Scientist: An arginine stands out on a loop beside the helices of this site. The target is a carrier domain-containing protein from Eubacteriales: MRPGTPDPGISALSAKKEAYLMQLSDDVILNLIASVCGTPRALEDGVDLIESGLMDSLARITLFEGLEDLGVELSPTQLSPDALRSARSILAAVREAL

The starting antibody Fv is: VH: EVKLLESGPGLVQPSQTLSLTCTVSGFSLSYFGVSWVRQPPGKGLEWIAAIALFGKETYNSALKSRLSINRDTSKSQVFLKMNSLQTEDTAIYFCTRTEFYIAFNYWGPGTMVTVSS VL: DIQMTQSPPSLSASLGDKVTITCQASQDIGKFLAWYQQKPGKAPRQLIRYASELALGTPSRFSGSGSGRDFSFSISNVASEDIASYYCLQHVDGYTFGAGTKLEIK

Predicted structure:
């Protein structure tokens, strides 16, 4: 038996939050990425968001603030710098953090 | 369920200011943008304005001088104002949820605005 | 500003036909092009996103292709419920609809 089993009311709230976060569509996250970069071209395959200048210092701050607003718990220290190079790698990191 | 609903005056006179409201439900304006698109009778679709995440406003360049788009996130409402109305502004006005990747994926039913003396 | 040239302005088809509609952008828009269907008196409905992806609920007889400046939209096995106007939309820099194509069944 797992130690620390929460009471049923707390488990139901946690399950509801997890179901909400799992229902965050890829489209929501992609829309955030394009919005912080200022262009849907940030979402194209093969674009390096760092080398192109689309993911500058302000965009990074805004990205993590936006993720926090969506309820995604992902801090800048939890990502390798390479994770910010593409929309695909950012999306993967967000999904792993859920 | 995602829904958008336009409301407006129906009939207005030339030179007056049009005020339209888009009331949304099933999503938050904090996470999604909204655009206004119009369609004159028997004619095609024309995008006129958008308000995106972080409140960024964009306008159709041909109409920009007469347009203002705003939102109240707490009331789930987006507002469009168009000054100096002319008869060619007669159209059905739609609001639509707007995303950079998807463009316009959910639409209201539209509201008819007739500009006539 | 980006212009979208849509052809043809109207089409007449028999049931079961394959029809094709084209859009050309005045500059490279990547794949940021969507296709919309609008039936008389109704709001538009998105059928295709990102040039070729079917939107949720779009029947597989609809298809889109292209990138850059030249785009195509096709309906295989045209049915009576396909009577509508069809519009392309670029959304890479602002938003620009094509002029539309009215499809009729003869």
């Amino acid at each position: 038996m797992r130690p620390g089993t929460p009471d049923p009311g707390i488990s139901a709230l946690s399950a509801k939050k997890e179901a909400y976060l799992m229902q965050l569509s890829d489209d929501v996250i992609l829309n955030l990425i394009a919005s912080v970069c200022g262009t849907p071209r940030a979402l194209e395959d093969g674009v390096d968001l760092i080398e192109s200048g689309l993911m500058d210092s302000l965009a990074r701050i805004t990205l993590f603030e936006g993720l926090e607003d969506l309820g995604v718990e992902l801090s800048p220290t939890q990502l390798s710098p390479d994770a910010l190079r593409s929309a695909r790698s950012i999306l993967a990191a967000v999904r792993e953090a859920l | 369920e995602v829904k958008l609903l336009e409301s407006g005056p129906g009939l207005v006179q030339p030179s007056q200011t049009l005020s339209l409201t888009c009331t949304v439900s099933g999503f938050s304006l904090s996470y999604f943008g909204v655009s206004w698109v119009r369609q004159p009778p028997g004619k095609g679709l024309e995008w006129i304005a958008a308000i995106a995440l972080f409140g960024k406003e964009t306008y159709n360049s041909a109409l920009k001088s007469r347009l203002s788009i705003n939102r109240d996130t707490s009331k789930s409402q987006v507002f469009l104002k168009m000054n100096s109305l002319q008869t060619e502004d007669t159209a059905i006005y739609f609001c639509t949820r707007t995303e950079f990747y998807i463009a316009f994926n959910y639409w209201g039913p539209g509201t008819m605005v007739t500009v006539s003396s | 500003d980006i212009q979208m040239t849509q052809s043809p302005p109207s089409l007449s088809a028999s049931l079961g036909d394959k029809v094709t509609i084209t859009c050309q952008a005045s500059q490279d828009i990547g794949k940021f092009l969507a296709w919309y269907q609008q039936k008389p008196g109704k709001a538009p409905r998105q059928l295709i996103r990102y040039a070729s992806e079917l939107a949720l609920g779009t029947p597989s007889r609809f298809s889109g292709s292209g990138s850059g400046r030249d785009f195509s939209f096709s309906i295989s096995n045209v049915a009576s419920e396909d009577i509508a106007s069809y519009y392309c939309l670029q959304h890479v820099d602002g938003y620009t609809f094509g002029a539309g194509t009215k499809l009729e069944i003869k």

How should I read the results?

Colleague: Every structure and binding outcome here is computed, not measured. Numbering runs sequentially along each chain. H: and L: mark the antibody's heavy and light chains, and target residues, like that arginine, Arg41, have no prefix. Each mutant is compared with the template, the best design so far.

Scientist: Rank H:Tyr31His, in CDR-H1, against the starting design. Which binds more strongly?

Colleague: The mutant is predicted to, and becomes the template. Tyrosine hydrogen-bonds to the Asp69 backbone and, through its own backbone, to Asn31. Histidine gives up the Asn31 bond but bonds to Asp69 and still rests on Leu70. A smaller polar ring may suit this partly acidic edge.

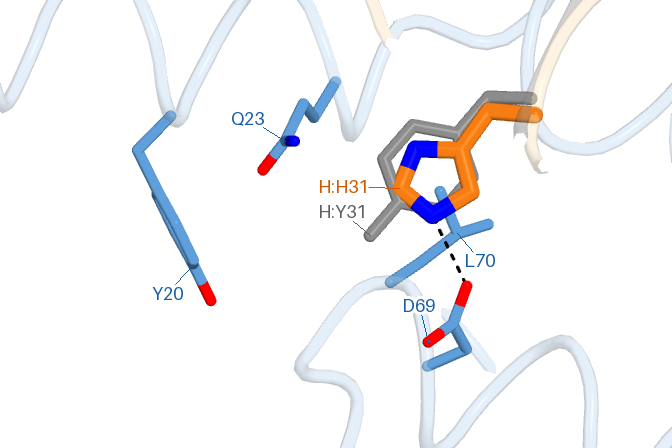
H:Tyr31His near Tyr20, Asp69 and Leu70, with the old side chain gray, the new one orange and target residues blue. The close-ups each come from a single predicted structure, whose polar contacts are dashed; some don't hold up in repeat predictions, and the text doesn't count them.

Scientist: Should I expect L:Phe32Tyr, in CDR-L1, to leave binding intact or change it?

Colleague: Expect a large change for the worse, so the template stays. Both rings lie against Pro40, Arg41 and Glu44. The hydroxyl adds hydrogen bonds to Glu44 and the Pro40 backbone, while H:His31 loses its Asp69 bond. The contacts don't readily explain such a drop, though stripping water from a hydroxyl can cost more than its bonds repay.

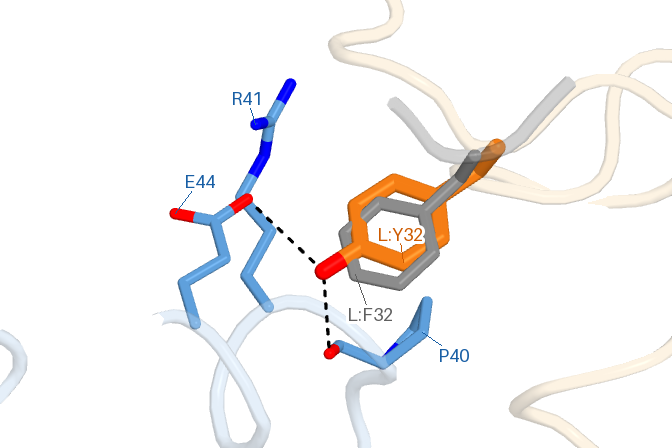
L:Phe32Tyr beside Pro40, Arg41 and Glu44.

Scientist: If we make H:Tyr101Phe/H:Ile102Tyr/L:Phe32Tyr, do we lose affinity?

Colleague: Yes, predicted affinity falls sharply, and the mutant is dropped. In CDR-H3, H:Phe101 keeps Leu43 but loses Leu30, and H:Tyr102 only grazes Asp27, where isoleucine packs. The salt bridge from L:Arg49 to Asp27 also goes. L:Phe32Tyr is costly alone, so the heavy-chain substitutions need not be responsible.

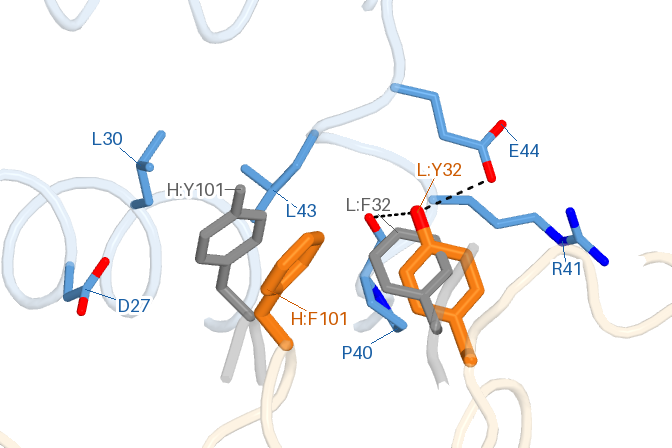
L:Phe32Tyr and H:Tyr101Phe with Leu30, Pro40, Arg41, Leu43 and Glu44.

Scientist: How does H:Leu53Arg/H:Tyr101Pro/L:Arg49Asn rank against the template?

Colleague: The template is predicted to bind far more strongly, and stays. H:Arg53, in CDR-H2, still meets Ser35, and proline keeps Leu30 and Leu43 while adding Asn31. Asparagine at framework position L:49 loses the Asp27 salt bridge. That loss could matter, as could proline constraining the loop, but their effects can't be separated.

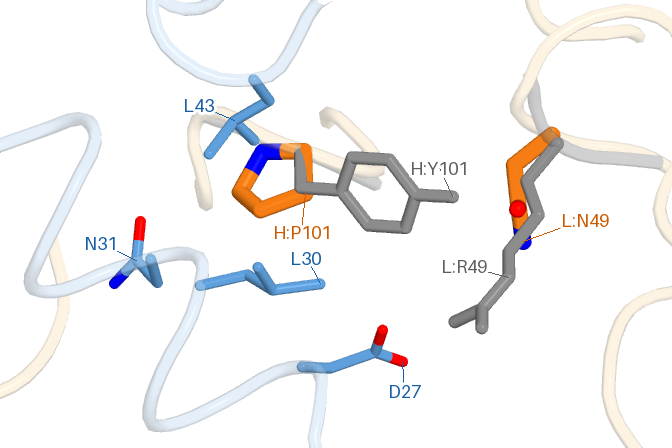
H:Tyr101Pro and L:Arg49Asn with Asp27, Leu30, Asn31 and Leu43.

Scientist: Would H:Ala52Asp/H:Phe100Glu/L:Val92Asp leave binding intact?

Colleague: Predicted binding is intact, with no gain to carry forward. Neither residue at H:52 holds a target contact. H:Glu100 loses Thr39 but, like phenylalanine, lies along Ala34, Ser35 and Pro40 and bonds to Asn31 through its backbone, so the ring may be dispensable. L:Asp92, in CDR-L3, and L:Asp28 both form salt bridges with Arg41.

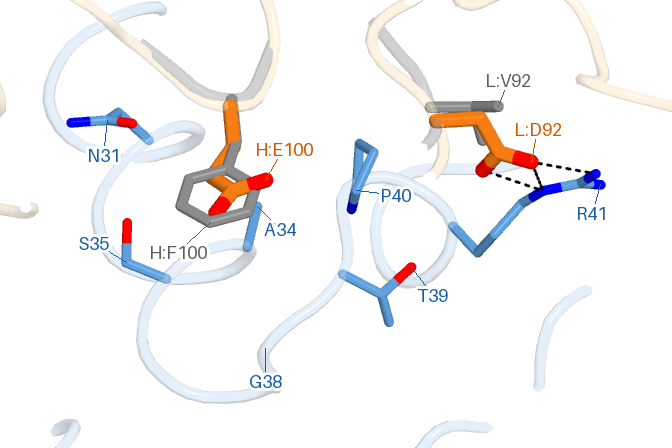
H:Phe100Glu and L:Val92Asp with Asn31, Ala34, Ser35, Pro40 and Arg41.

Scientist: Does H:Ala52Asp/H:Tyr101Lys/H:Ile102Tyr cost us affinity?

Colleague: No, we gain predicted affinity, and this is the new template. H:Asp52 brushes Ser35, H:Lys101 keeps Leu43 without Leu30, and H:Tyr102 takes over packing on Asp27. H:His31 loses its Asp69 bond but gains Val28, while H:Phe32 gains Asp27 and H:Leu53 gains Leu32. Closer seating on this helix may help, though no single substitution can be credited.

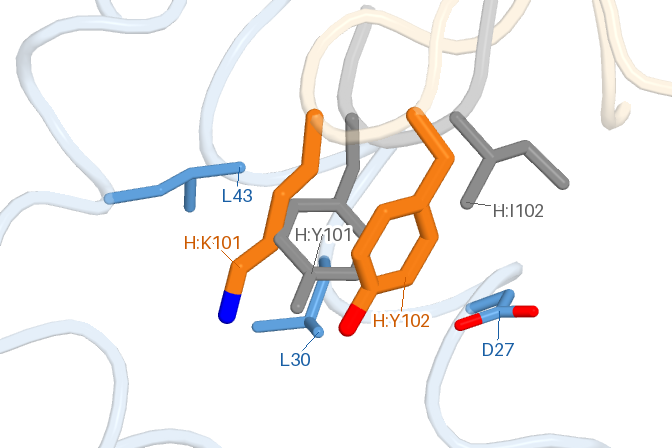
H:Tyr101Lys and H:Ile102Tyr with Asp27, Leu30 and Leu43.

Scientist: Which binds more strongly, H:His31Tyr/H:Phe32Ile/L:Phe32Tyr or the template?

Colleague: The template, by prediction, so we keep it. H:Tyr31 trades Val28 for a bond to the Asp69 backbone. The shorter, branched H:Ile32 loses Asp27 and Val28 and only skims Asn31. L:Tyr32 again bonds to Pro40 and Glu44. Both tyrosines fare worse in single comparisons, so the isoleucine's share is unclear.

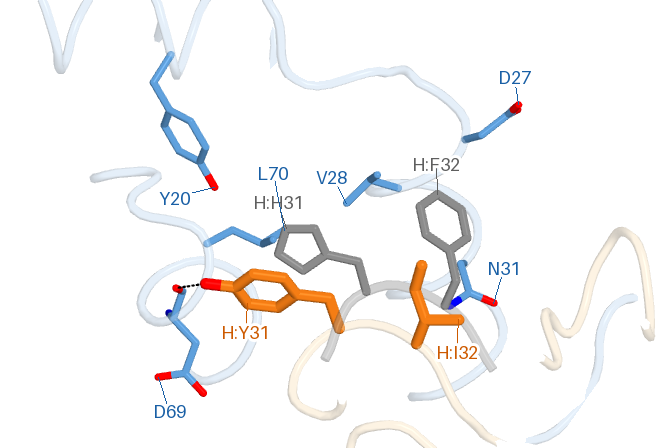
H:His31Tyr and H:Phe32Ile with Asp27, Val28, Asn31, Asp69 and Leu70.

Scientist: Should I expect L:Val92Asp alone to change binding?

Colleague: Expect it to stay about the same, and the template stands. Aspartate keeps valine's packing on Arg41 and adds a salt bridge, as does L:Asp28. Charged groups already interact well with water, which may be why pairing them brings no clear gain.

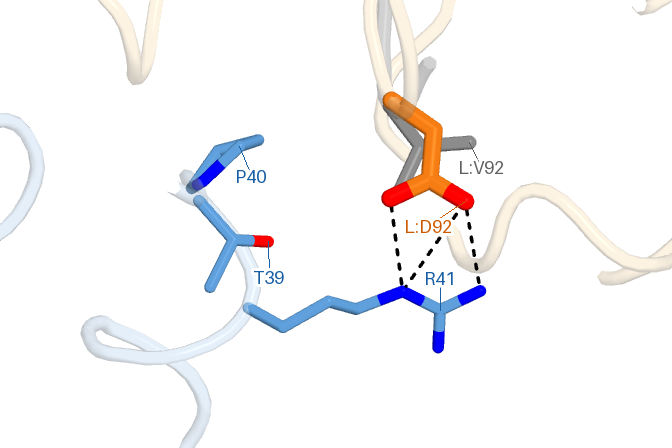
L:Val92Asp beside Thr39, Pro40 and Arg41.

Scientist: If we make H:Phe32Tyr, does affinity fall?

Colleague: No, predicted affinity is kept, and so is the template. Tyrosine holds Val28 but lets go of Asp27, and H:Leu53 shifts from Ser35 to Asn31. The hydrophobic contact with Val28 may be the useful one here.

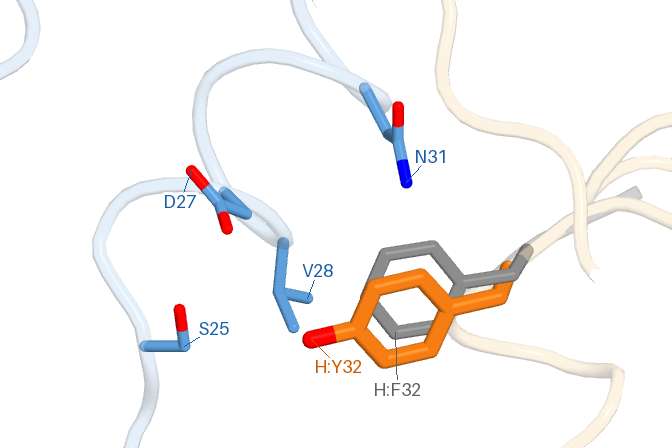
H:Phe32Tyr beside Asp27, Val28 and Asn31.

Scientist: Where does H:Glu99Asn, in CDR-H3, rank?

Colleague: The two look equivalent in the predictions, so nothing is adopted. Glutamate sits against Asp27, which shares its charge, whereas neutral asparagine only grazes Asp27 and Asn31. Either the repulsion is mild, or lost packing offsets the relief.

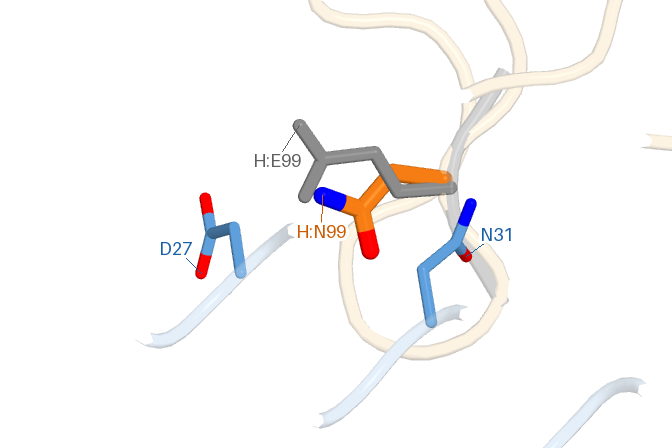
H:Glu99Asn beside Asp27 and Asn31.

Scientist: Will H:Phe32Met preserve binding or alter it?

Colleague: It is predicted to preserve it, leaving the template unchanged. Methionine covers Asp27 and Val28 as phenylalanine does, although H:Leu53 loses Ser35. A flexible nonpolar chain apparently serves as well as a ring.

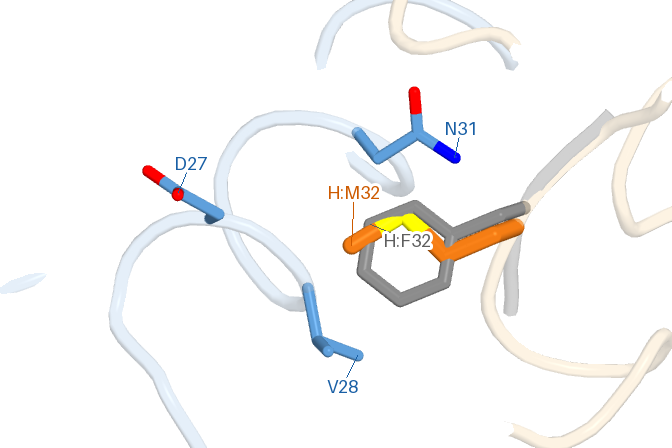
H:Phe32Met beside Asp27, Val28 and Asn31.

Scientist: Do we lose affinity with H:Phe54Leu/L:His91Tyr/L:Val92Asp?

Colleague: No, predicted affinity rises, and this mutant becomes the template. In CDR-H2, leucine keeps Leu32 and Ser35 but gives up Val36 and Thr62. L:Tyr91, like histidine, hardly reaches Pro40, and L:Asp92 pairs with Arg41. New hydrogen bonds join H:Lys56 to the Ser35 backbone and L:Tyr50 to Glu44, while H:His31 leaves Leu70 and H:Tyr102 loosens from Asp27. L:Val92Asp is neutral alone, so the other substitutions, or the combination, may allow a better fit.

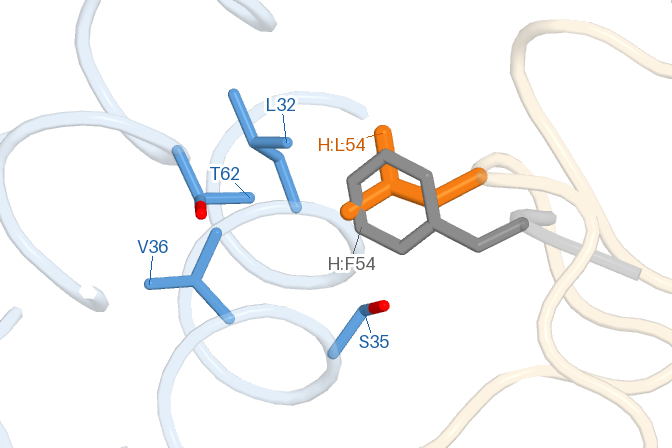
H:Phe54Leu with Leu32, Ser35, Val36 and Thr62.

Scientist: Rank H:Lys56Glu/H:Glu99Ala/H:Phe100Tyr against the template.

Colleague: Neither is predicted to be stronger, so the template remains. H:Glu56 loses the Ser35 bond, H:Ala99 removes the negative charge near Asp27, and H:Tyr102 gains packing and a hydrogen bond there. H:Tyr100 reproduces phenylalanine's contacts, including the backbone bond to Asn31. Gains and losses may cancel.

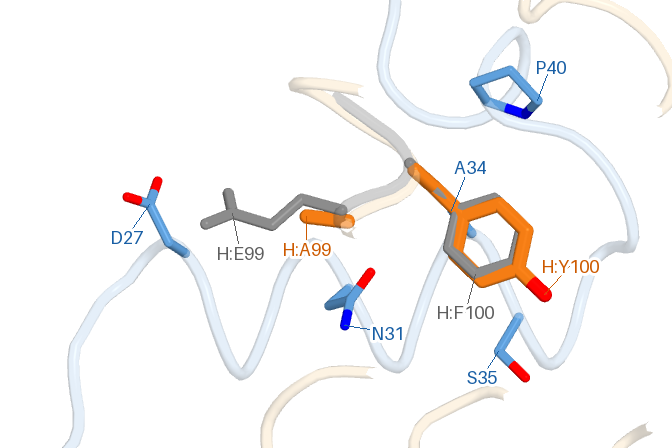
H:Phe100Tyr and H:Glu99Ala with Asp27, Asn31, Ala34, Ser35 and Pro40.

Scientist: What should I expect from H:His31Ile/H:Glu99Tyr/H:Tyr102Asn?

Colleague: Much weaker predicted binding, so it is set aside. In the template, H:His31 packs against Tyr20 and hydrogen-bonds to it. Isoleucine loses both interactions, keeping Val28 and Asn31. H:Tyr99 bonds to Asp27 and packs there and on Asn31, but H:Phe32 loses Asp27 and H:Asn102 has no lasting contact. Losing the polar ring is a plausible cause, though untested alone.

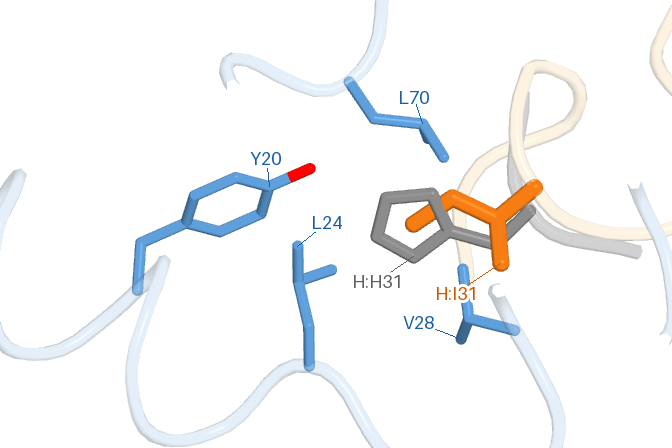
H:His31Ile with Tyr20, Leu24, Val28 and Leu70.

Scientist: If we make H:Phe32Tyr/H:Lys101Leu/L:Asp92Val, do we lose affinity?

Colleague: No, predicted affinity holds, and the template stays. H:Tyr32 again keeps only Val28. Leucine meets Leu43 as lysine does, suggesting that hydrocarbon matters more there than charge. Valine swaps the Arg41 salt bridge for packing, and L:Tyr50 loses its Glu44 bond.

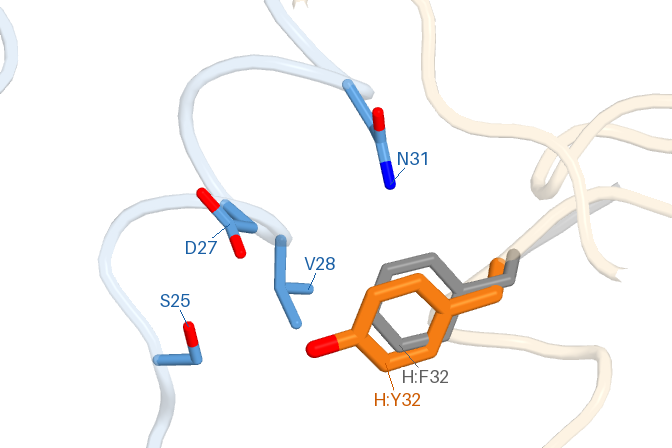
H:Phe32Tyr beside Ser25, Asp27, Val28 and Asn31.

Scientist: Which design is best overall?

Colleague: The one carrying H:Tyr31His/H:Ala52Asp/H:Phe54Leu/H:Tyr101Lys/H:Ile102Tyr/L:His91Tyr/L:Val92Asp. It is predicted to bind far better than the start, with a confidently modelled interface in which H:Asp52 also hydrogen-bonds to Ser35. Its sequence is: VH: EVKLLESGPGLVQPSQTLSLTCTVSGFSLSHFGVSWVRQPPGKGLEWIAAIDLLGKETYNSALKSRLSINRDTSKSQVFLKMNSLQTEDTAIYFCTRTEFKYAFNYWGPGTMVTVSS VL: DIQMTQSPPSLSASLGDKVTITCQASQDIGKFLAWYQQKPGKAPRQLIRYASELALGTPSRFSGSGSGRDFSFSISNVASEDIASYYCLQYDDGYTFGAGTKLEIK

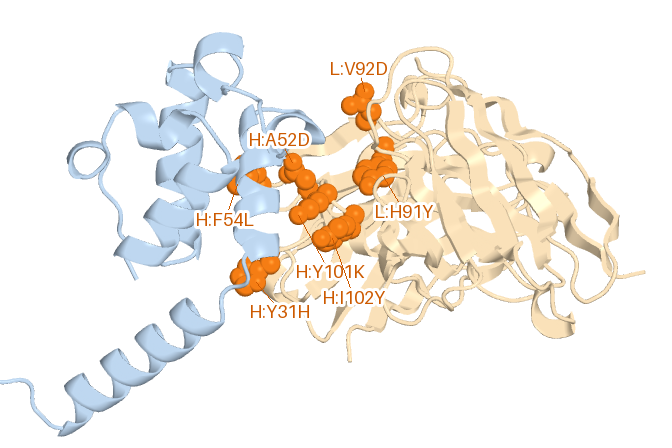
The final complex, with the target pale blue, the antibody pale orange and side chains that differ from the start as orange spheres.

Scientist: So what does this target want from a binder?

Colleague: The predictions favor histidine at H:31, beside Tyr20 and Val28, and phenylalanine at L:32, against Pro40, Arg41 and Glu44. Single substitutions support both. Along the helix, they favor phenylalanine, tyrosine or methionine at H:32 to cover Val28, and backbone bonds from H:31 and H:100 to Asn31. The leucines at H:53 and H:54 over Leu32, aspartate at H:52 and tyrosine at H:102 belong to the best design but aren't tested singly.

H:100 appears tolerant, H:101 seems content with lysine or leucine against Leu43, and L:92 takes valine or aspartate. Adding salt bridges to Arg41 or neutralizing H:99 brings no predicted gain alone.

Above all, the predictions argue against tyrosine at L:32, despite its extra hydrogen bonds. More tentatively, they disfavor isoleucine at H:31 or H:32, proline at H:101 and removing L:Arg49, each seen only alongside other substitutions.